The target is a DUF2218 domain-containing protein from Alphaproteobacteria.

Target sequence: MSTIAAKVATPNGGKYVRQVCKHWSHKFEVEVEGDTGKVHFPSAVTTMAGDEEGIAIEITGEDKATLERLTEVVANHIDRFAFREGSLNYEWSWQ

Starting nanobody sequence: QVQLQESGGGLVQPGGSLRLSCAASGTTRPLLRMGWYRQAPGKERELVASITVFGETNYAESVEGRFTISRDNVKNTLYLQMNSLKPEDTAMYYCRDGVYPSWGQGTQVTVSS

Structure prediction before any mutation:
């Protein structure tokens, strides 16, 4: 098991977490509590928490190459909801 | 920036109990994962227990059944109930946020006759 994590600065973190979790609920098992969400991908689980300062993101799974690809998937989906802010800065790091 | 402050350490006899606390500040959102780590003199820092914002726990084999991790998501506070303490549990105990890999000063736990 490996974990890769990021935080992202944005005043709209709660909104984006809710939007991306709702989007993914059509394809995957998703658990939501307030502005915190958990998404079960086939080979990994991602959790996110958002507020007015930003988003914290974790992706956990067994295959590091899969987790690296999922960082791009997660970032790209959040960015689609955040298009008015321009690109968000994702500082991914292995835990 | 998230800041973590540990407390609750002390000197205790073998078989005794302690409860550690860790207060997180500098954010209003719940931390996704929090954990307790420990470092004995001359040894590497090791994970003791972790807990996610959804309450999923993980324990080091050496403490399972004796230690209980818990958290309060409203207060962003992490706890470690340590029962049946042994001399090998003697260490500096650190709280850590899984996203912010900074370390605090820690709280010393000493188990001695």
């Amino acid at each position: 098991m490996s974990t890769i994590a990021a935080k992202v600065a944005t005043p709209n973190g709660g909104k984006y977490v809710r939007q991306v979790c709702k989007h993914w609920s059509h394809k995957f098992e998703v658990e939501v509590e307030g502005d915190t969400g958990k998404v079960h991908f086939p080979s990994a689980v991602t959790t996110m928490a958002g507020d007015e300062e930003g988003i914290a993101i974790e992706i956990t799974g067994e295959d590091k190459a899969t987790l690296e690809r999922l960082t791009e998937v997660v970032a790209n989906h959040i960015d689609r909801f955040a298009f008015r802010e321009g690109s968000l800065n994702y500082e991914w790091s292995w835990q | 920036q998230v800041q973590l402050q540990e407390s609750g350490g002390g000197l205790v006899q073998p078989g005794g109990s302690l409860r550690l606390s860790c207060a997180a500040s500098g954010t209003t959102r719940p931390l996704l994962r929090m954990g307790w780590y420990r470092q004995a003199p001359g040894k590497e820092r090791e994970l003791v227990a972790s807990i996610t914002v959804f309450g999923e726990t993980n324990y080091a084999e050496s403490v399972e059944g004796r230690f209980t991790i818990s958290r309060d998501n409203v207060k962003n506070t992490l706890y470690l109930q340590m029962n049946s303490l042994k001399p090998e549990d003697t260490a500096m105990y650190y709280c850590r946020d899984g996203v912010y890999p900074s370390w605090g000063q820690g709280t010393q736990v000493t188990v001695s006759s």

Every structure and binding outcome described here was predicted by computation, and none was measured.

In the first trial, the likely effect of G98->S + P101->G, both in the binder's CDR3 (numbered sequentially along the chain), was that binding got neither stronger nor weaker. G98 had only grazed target E58 and Q95, whereas serine brought a hydroxyl group and hydrogen-bonded to E58. Position 101 made no lasting contact as either proline or glycine. Elsewhere, binder R29 gained a salt bridge to target D51, and binder V99 packed against target K7. The contacts did not explain why these additions brought no benefit. The starting design remained the reference, the best design so far and the one on which the next trial was built.

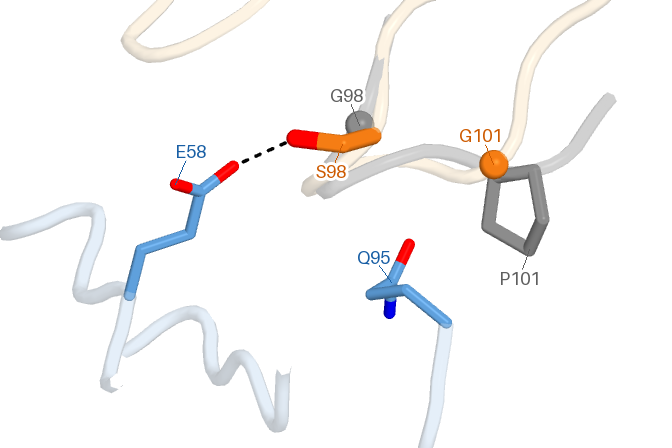
G98->S + P101->G near target E58 and Q95, with old side chains in gray, new ones in orange and target residues in blue. These views use one predicted model apiece and draw its polar contacts as dashes; a bond that most other predictions lack is treated as absent in the text.

There was reason to expect that T28->Y + F54->Y made binding weaker. In the reference, T28 of CDR1 hydrogen-bonded to target D51, and F54 of CDR2 lay against the target's strand residues T36, G37, K38 and T47. The variant could not be placed on the target with confidence. Tyrosine may have been too long to replace the threonine, or its hydroxyl may have suited the phenylalanine's site poorly, but the pair could not be separated. Neither mutation was kept.

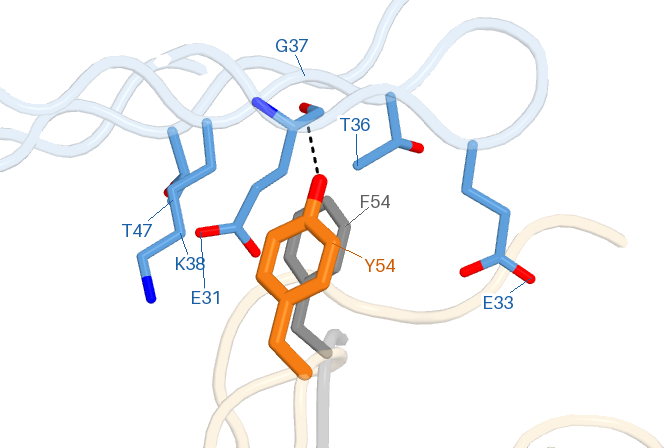
F54->Y beside target T36, G37, K38 and T47.

With L32->V + Y100->E, the binder was predicted to grip the target better. L32, in CDR1, had packed across target T47, M48, A49, A56, I57 and E58, and the shorter valine retained all of these except I57. The small side chains of A49 and A56 plausibly offered a shallow surface suited to a compact hydrophobic residue. In CDR3, Y100 had packed on target K7 and hydrogen-bonded to it. Glutamate kept the packing and formed a salt bridge, pairing a negative charge with the lysine's positive one. Binder V99 also settled against target A56. Either mutation could have supplied the gain, and both were carried into the new reference.

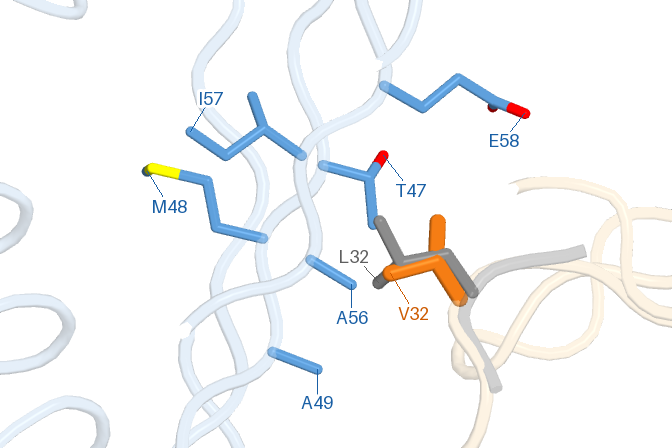
L32->V over target T47, M48, A49, A56, I57 and E58.

R33->H, in the binder's CDR1, greatly weakened predicted binding. Arginine had packed against target E58 and formed a salt bridge with it, while the histidine variant had no reliable bound structure. Histidine is shorter and mostly uncharged at neutral pH, so it probably supplied neither the reach nor the charge that this glutamate called for. Because the mutation came alone, it was good evidence for the importance of R33, which stayed.

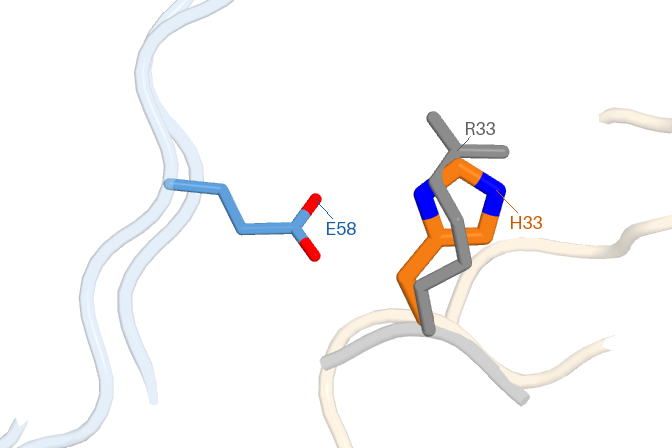
R33->H next to target E58.

E56->V was worth a look because it severely impaired predicted binding. This CDR2 glutamate had rested against target K38 and made a salt bridge to it. With valine, the binder's position became uncertain. A short hydrocarbon side chain cannot pair with a lysine's charge, which suggested that the lost salt bridge was the cause. The reference kept E56.

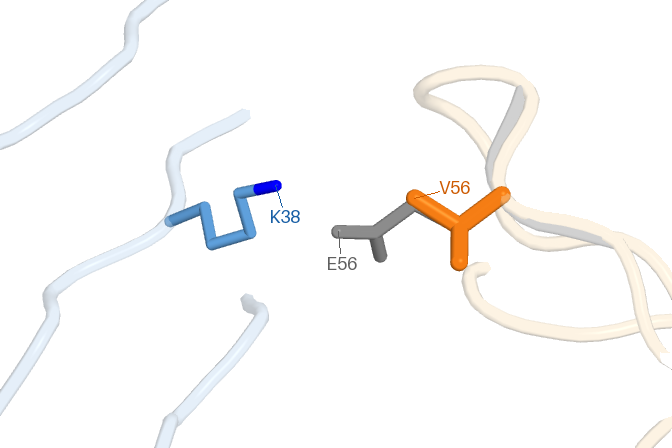
E56->V near target K38, with the variant laid onto the reference's pose.

With P30->M + V32->W, both in CDR1, the binder's modelled hold on the target loosened sharply. P30 had packed on target T36, and V32 had covered the patch around target A49 and A56. No dependable complex emerged for the variant. Tryptophan's large double ring may have held the binder away from a surface that valine fitted closely, although the longer, more flexible methionine could also have contributed. Both mutations were discarded.

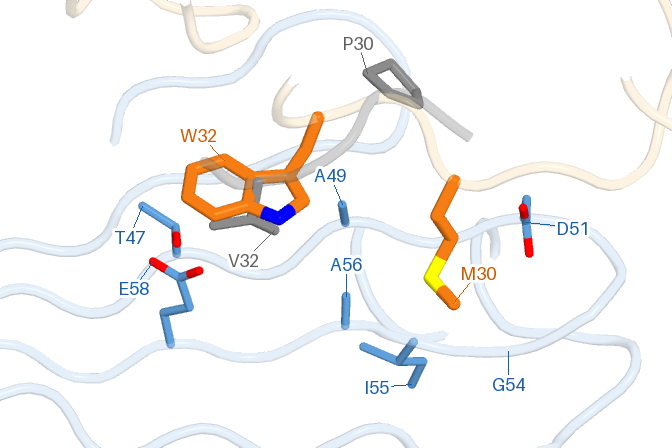
P30->M + V32->W with target T47, A49, D51, A56 and E58.

The likely effect of T28->R + R29->F was that binding got much weaker. In the reference, T28 only brushed target D51 and E52, while its CDR1 neighbor R29 packed on target A49 and D51. The variant's placement was too uncertain for its contacts to be read. The pair preserved the loop's net charge but shifted the arginine along by one residue and left an aromatic ring in its place. This hinted that a positive charge merely near the acidic patch was not enough, though neither mutation was tested alone. The reference was unchanged.

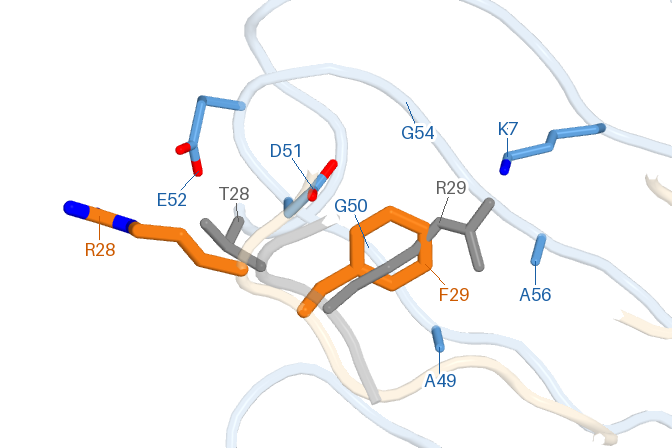
T28->R + R29->F near target A49, G50, D51 and E52.

There was reason to expect that R29->N + E100->D made binding weaker. R29 had lain against target A49 and D51, but asparagine made only glancing contact with target K7, D51 and E53. E100 had formed a salt bridge to K7, whereas aspartate, with the same charge and one less carbon, had no persistent partner. The interface also rearranged: binder P30 packed on target A49 and G50 and made a backbone hydrogen bond to K7, while binder E56 lost its packing on target K38 and binder V99 its packing on target A56. Both new side chains were shorter, so lost reach was a reasonable explanation. Neither was adopted.

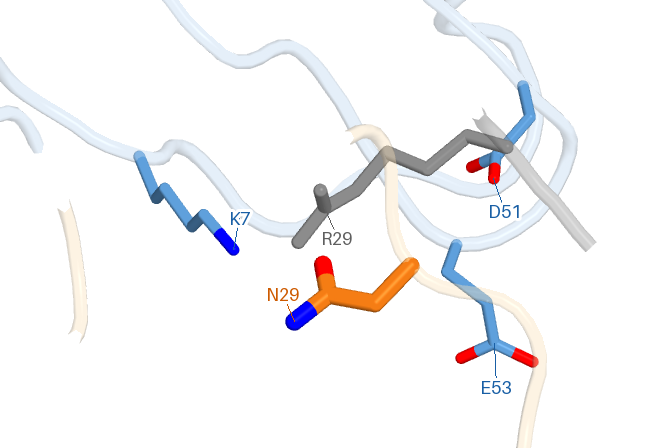
R29->N near target K7, D51 and E53, with the reference binder laid onto the new pose.

With E56->S, the binder was expected to grip the target far worse. The CDR2 glutamate's packing and salt bridge with target K38 gave way to a model with no settled binding position. Serine is polar and can hydrogen-bond, yet it fared as poorly as valine had. Taken together, these single mutations suggested that K38 needed a partner with negative charge, length or both. E56 was again retained.

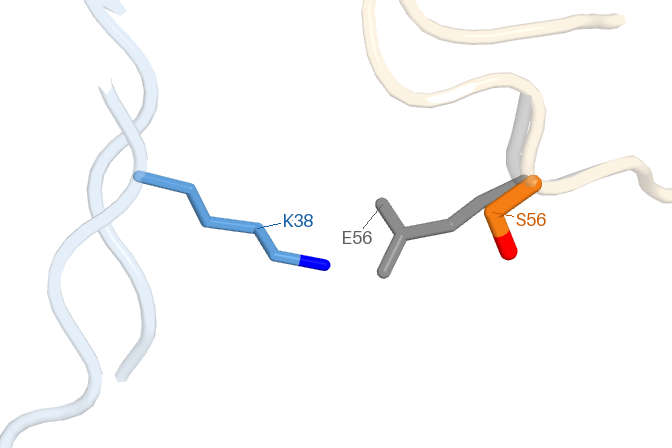
E56->S near target K38, with the variant laid onto the reference's pose.

V99->A + E100->Q, in the binder's CDR3, weakened predicted binding by a large margin. V99 had packed on target A5 and A56, and E100 had paired with target K7. The variant did not dock convincingly. Alanine offered less hydrophobic surface, and glutamine kept roughly the glutamate's shape while giving up its charge. Either loss might have unseated the loop, and the pair was dropped.

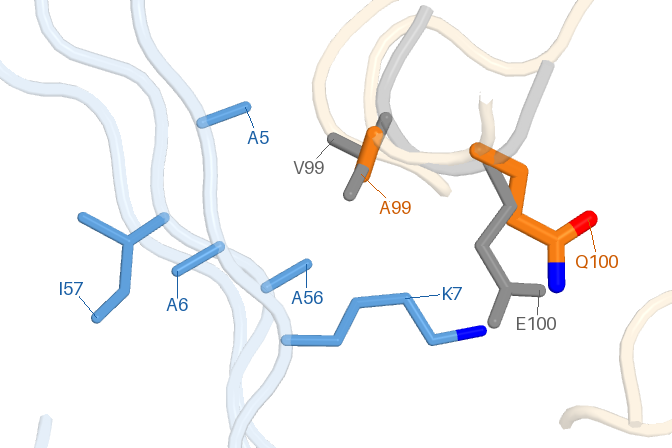
V99->A + E100->Q facing target A5, K7 and A56.

V99->M merited a look because it impaired predicted binding. Methionine kept the valine's contacts with target A5 and A56 and extended to target K7 and I57, but binder V32 lost its packing on target M48. The longer CDR3 side chain may have nudged CDR1 off its patch, and a flexible methionine also gives up more freedom on binding than a valine does. Touching more of the target did not make a better design, and V99 stayed.

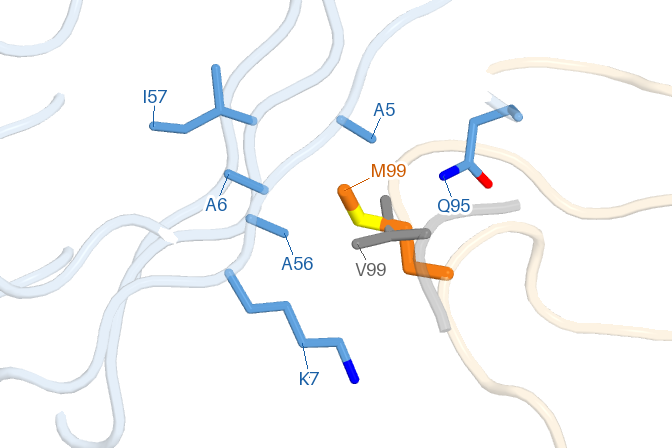
V99->M among target A5, K7, A56 and I57.

With V32->E, the binder's predicted hold on the target loosened greatly. This CDR1 valine had sat on target T47, M48, A49, A56 and E58, and the glutamate variant yielded no trustworthy arrangement. Burying a carboxylate against alanines means stripping away its water with little in return, and the target's own E58 could have repelled it as well. This single mutation argued against negative charge at position 32, so valine remained.

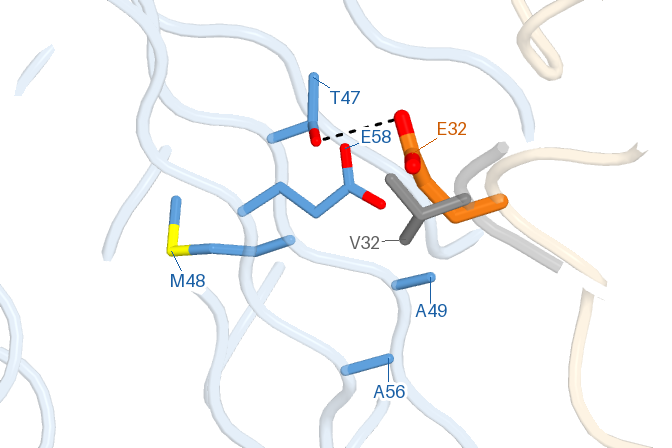
V32->E over target T47, M48, A49, A56 and E58.

The likely effect of P30->G + P101->S was that binding got stronger. In CDR1, P30 had packed on target T36, whereas glycine only skimmed target A49. In CDR3, position 101 had no stable contact before or after. The differences appeared in their neighbors: binder R29 gained packing on target G50 and I55, while binder V99 lost target A5. Proline restricts the backbone, so removing it may have let CDR1 seat R29 more closely. That remained an inference, since a proline left CDR3 at the same time. The pair became part of the new reference.

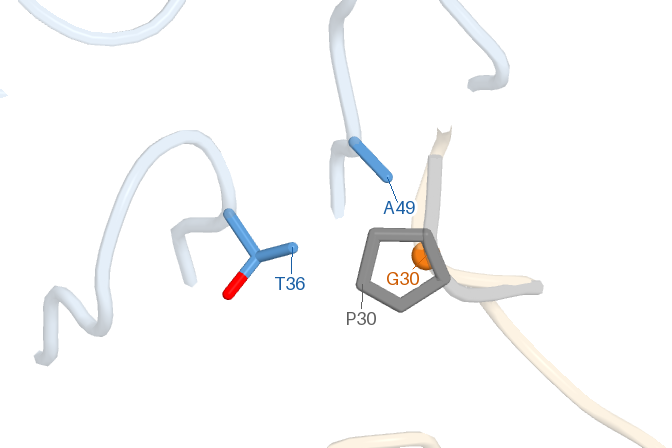
P30->G near target T36 and A49.

There was reason to expect that G30->V made binding stronger. Glycine had scarcely reached target A49, and valine touched target T36 and A49 only lightly, so direct packing explained little. However, binder R29 now packed on target A56, and binder V99 recovered target A5. A side chain branched close to the backbone may have steadied CDR1 in a useful shape, where glycine had left it floppy and proline had perhaps imposed a less suitable bend. V30 was carried forward in the new reference.

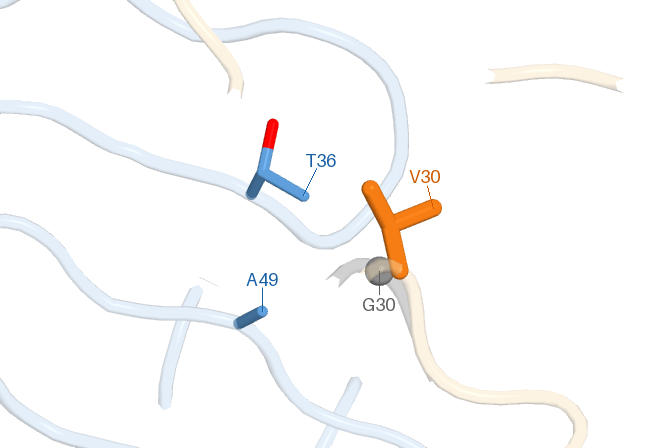
G30->V near target T36 and A49.

With V30->H, the binder was predicted to grip the target about the same. In place of valine's faint contacts, histidine packed on target E33 and T36 and hydrogen-bonded to T36. In CDR2, binder V53 gained packing on T36, and binder F54 on the target's V32. Against this, binder R29 lost target A56, and the binder's own V32 lost target M48 and A49. Gains on one side of the interface appeared to be paid for on the other, and the reference kept V30.

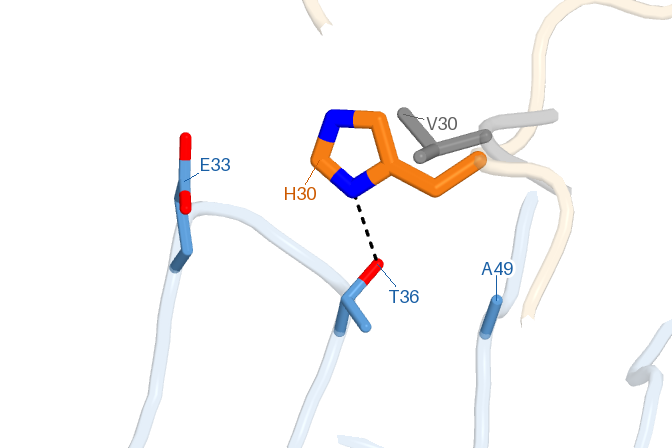
V30->H with target E33, T36 and A49.

V32->N + V99->F, in the binder's CDR1 and CDR3, markedly weakened predicted binding. Both valines had packed on target A56, with V32 also covering the stretch from target T47 to A49 and V99 reaching target A5. How the variant would sit on the target was left unresolved. Asparagine brought a polar amide to a largely nonpolar patch, and phenylalanine added bulk where methionine had already done poorly. Either could have been responsible, and neither was kept.

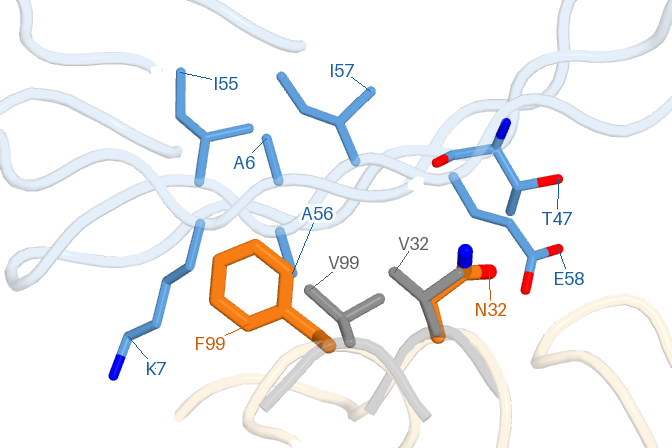
V32->N + V99->F near target K7, T47, A56 and E58, with the variant laid onto the reference's pose.

R29->K + V30->Y was worth a look because it heavily impaired predicted binding. By now R29 packed along target A49, G50, D51 and A56, and held D51 through both a salt bridge and a backbone hydrogen bond, while V30 made only light contact. The variant gave no credible bound model. Lysine kept the charge but lacked arginine's flat, hydrogen-bond-rich tip, and tyrosine might have crowded the loop. Histidine had been tolerated at position 30, but tyrosine is larger, so the loss could not be pinned on lysine. The reference stood.

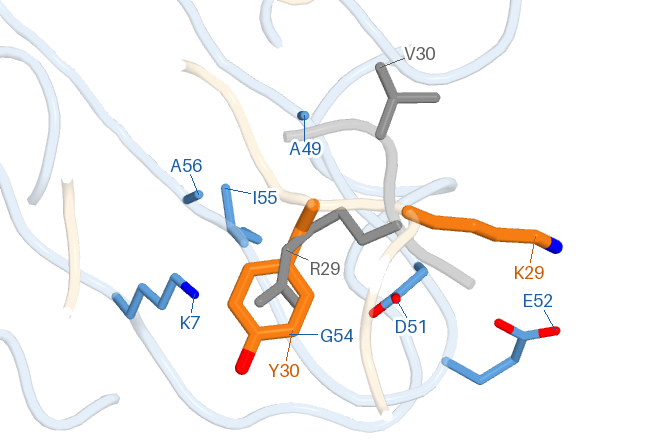
R29->K + V30->Y near target A49, D51, E52 and A56.

With V32->I + V53->I, the binder's computed hold on the target loosened a great deal. In CDR1, I32 kept all the valine's contacts and added target I57. In CDR2, I53 packed on target T36, where valine had barely met T36 and T47. Meanwhile, R96 of the binder's CDR3 lost its hydrogen bond to target Q95. An extra carbon at each site may have shifted the binder, but the contacts did not account well for so large a drop. Both valines were retained.

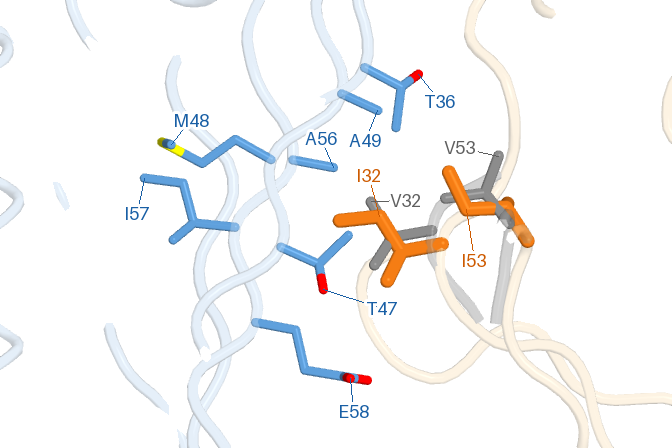
V32->I + V53->I against target T36, T47, A49, A56 and I57.

The likely effect of V32->L + E100->F was that binding got far weaker. Leucine, the starting residue in this CDR1 position, again reached target I57. In CDR3, phenylalanine spread over target A5, A6, K7 and A56 but could not keep the salt bridge to K7. Binder V53 gained packing on target T36, yet binder R33 and E56 lost their packing on target E58 and K38 respectively, and binder R96 lost its hydrogen bond to target Q95. Added hydrophobic contact seemingly failed to make up for the disturbed polar contacts, although the mutations' separate shares were unknown. Neither was carried forward.

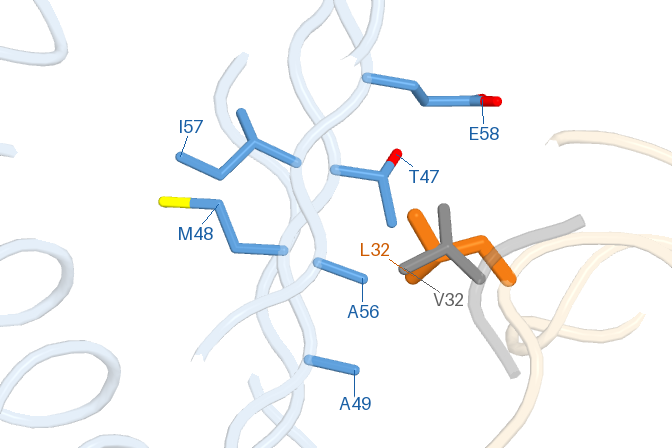
V32->L over target T47, M48, A49, A56, I57 and E58.

The best design overall was the reference established by G30->V. It differed from the start by P30->V + L32->V + Y100->E + P101->S and was predicted to bind far better, with moderate confidence in its modelled interface.

Final nanobody sequence: QVQLQESGGGLVQPGGSLRLSCAASGTTRVLVRMGWYRQAPGKERELVASITVFGETNYAESVEGRFTISRDNVKNTLYLQMNSLKPEDTAMYYCRDGVESSWGQGTQVTVSS

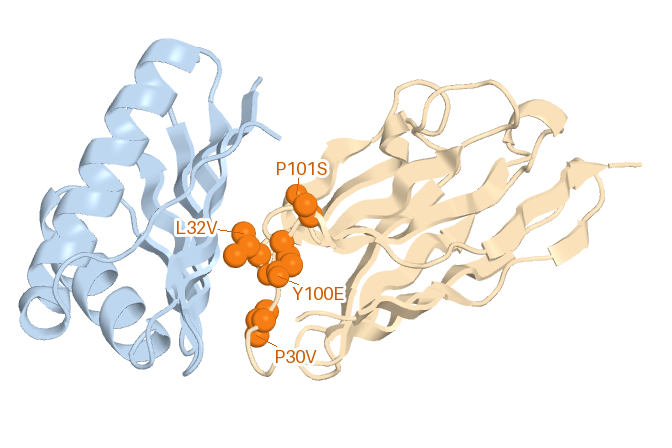
The whole final complex, with the target in pale blue, the binder in pale orange and the side chains that differ from the start as orange spheres.

For this target, the predictions favored compact hydrophobic packing on the strands, supported by long side chains of matching charge. Binder V32 covered the patch around target A49 and A56, V99 met target A5 and A56, and the ring of F54 lay across target E31, T36, G37, K38 and T47. Salt bridges joined binder R29 to target D51, R33 to E58, E56 to K38 and E100 to K7. Single mutations supported the arginine at 33 and the glutamate at 56 most directly, while the evidence at 29 and 100 came from paired mutations. Hydrogen bonds from binder T28 to target D51 and E52, and from binder R96 to target Q95, completed the interface. At position 30, valine or histidine was preferred to glycine.

The predictions argued against shortening or neutralizing the charged side chains, placing a negative charge at binder position 32, and lengthening V99. Larger residues at 32 also fared poorly, though always alongside another mutation. Above all, they favored a close fit that preserved the charge pairs over extra bulk that simply touched more of the target.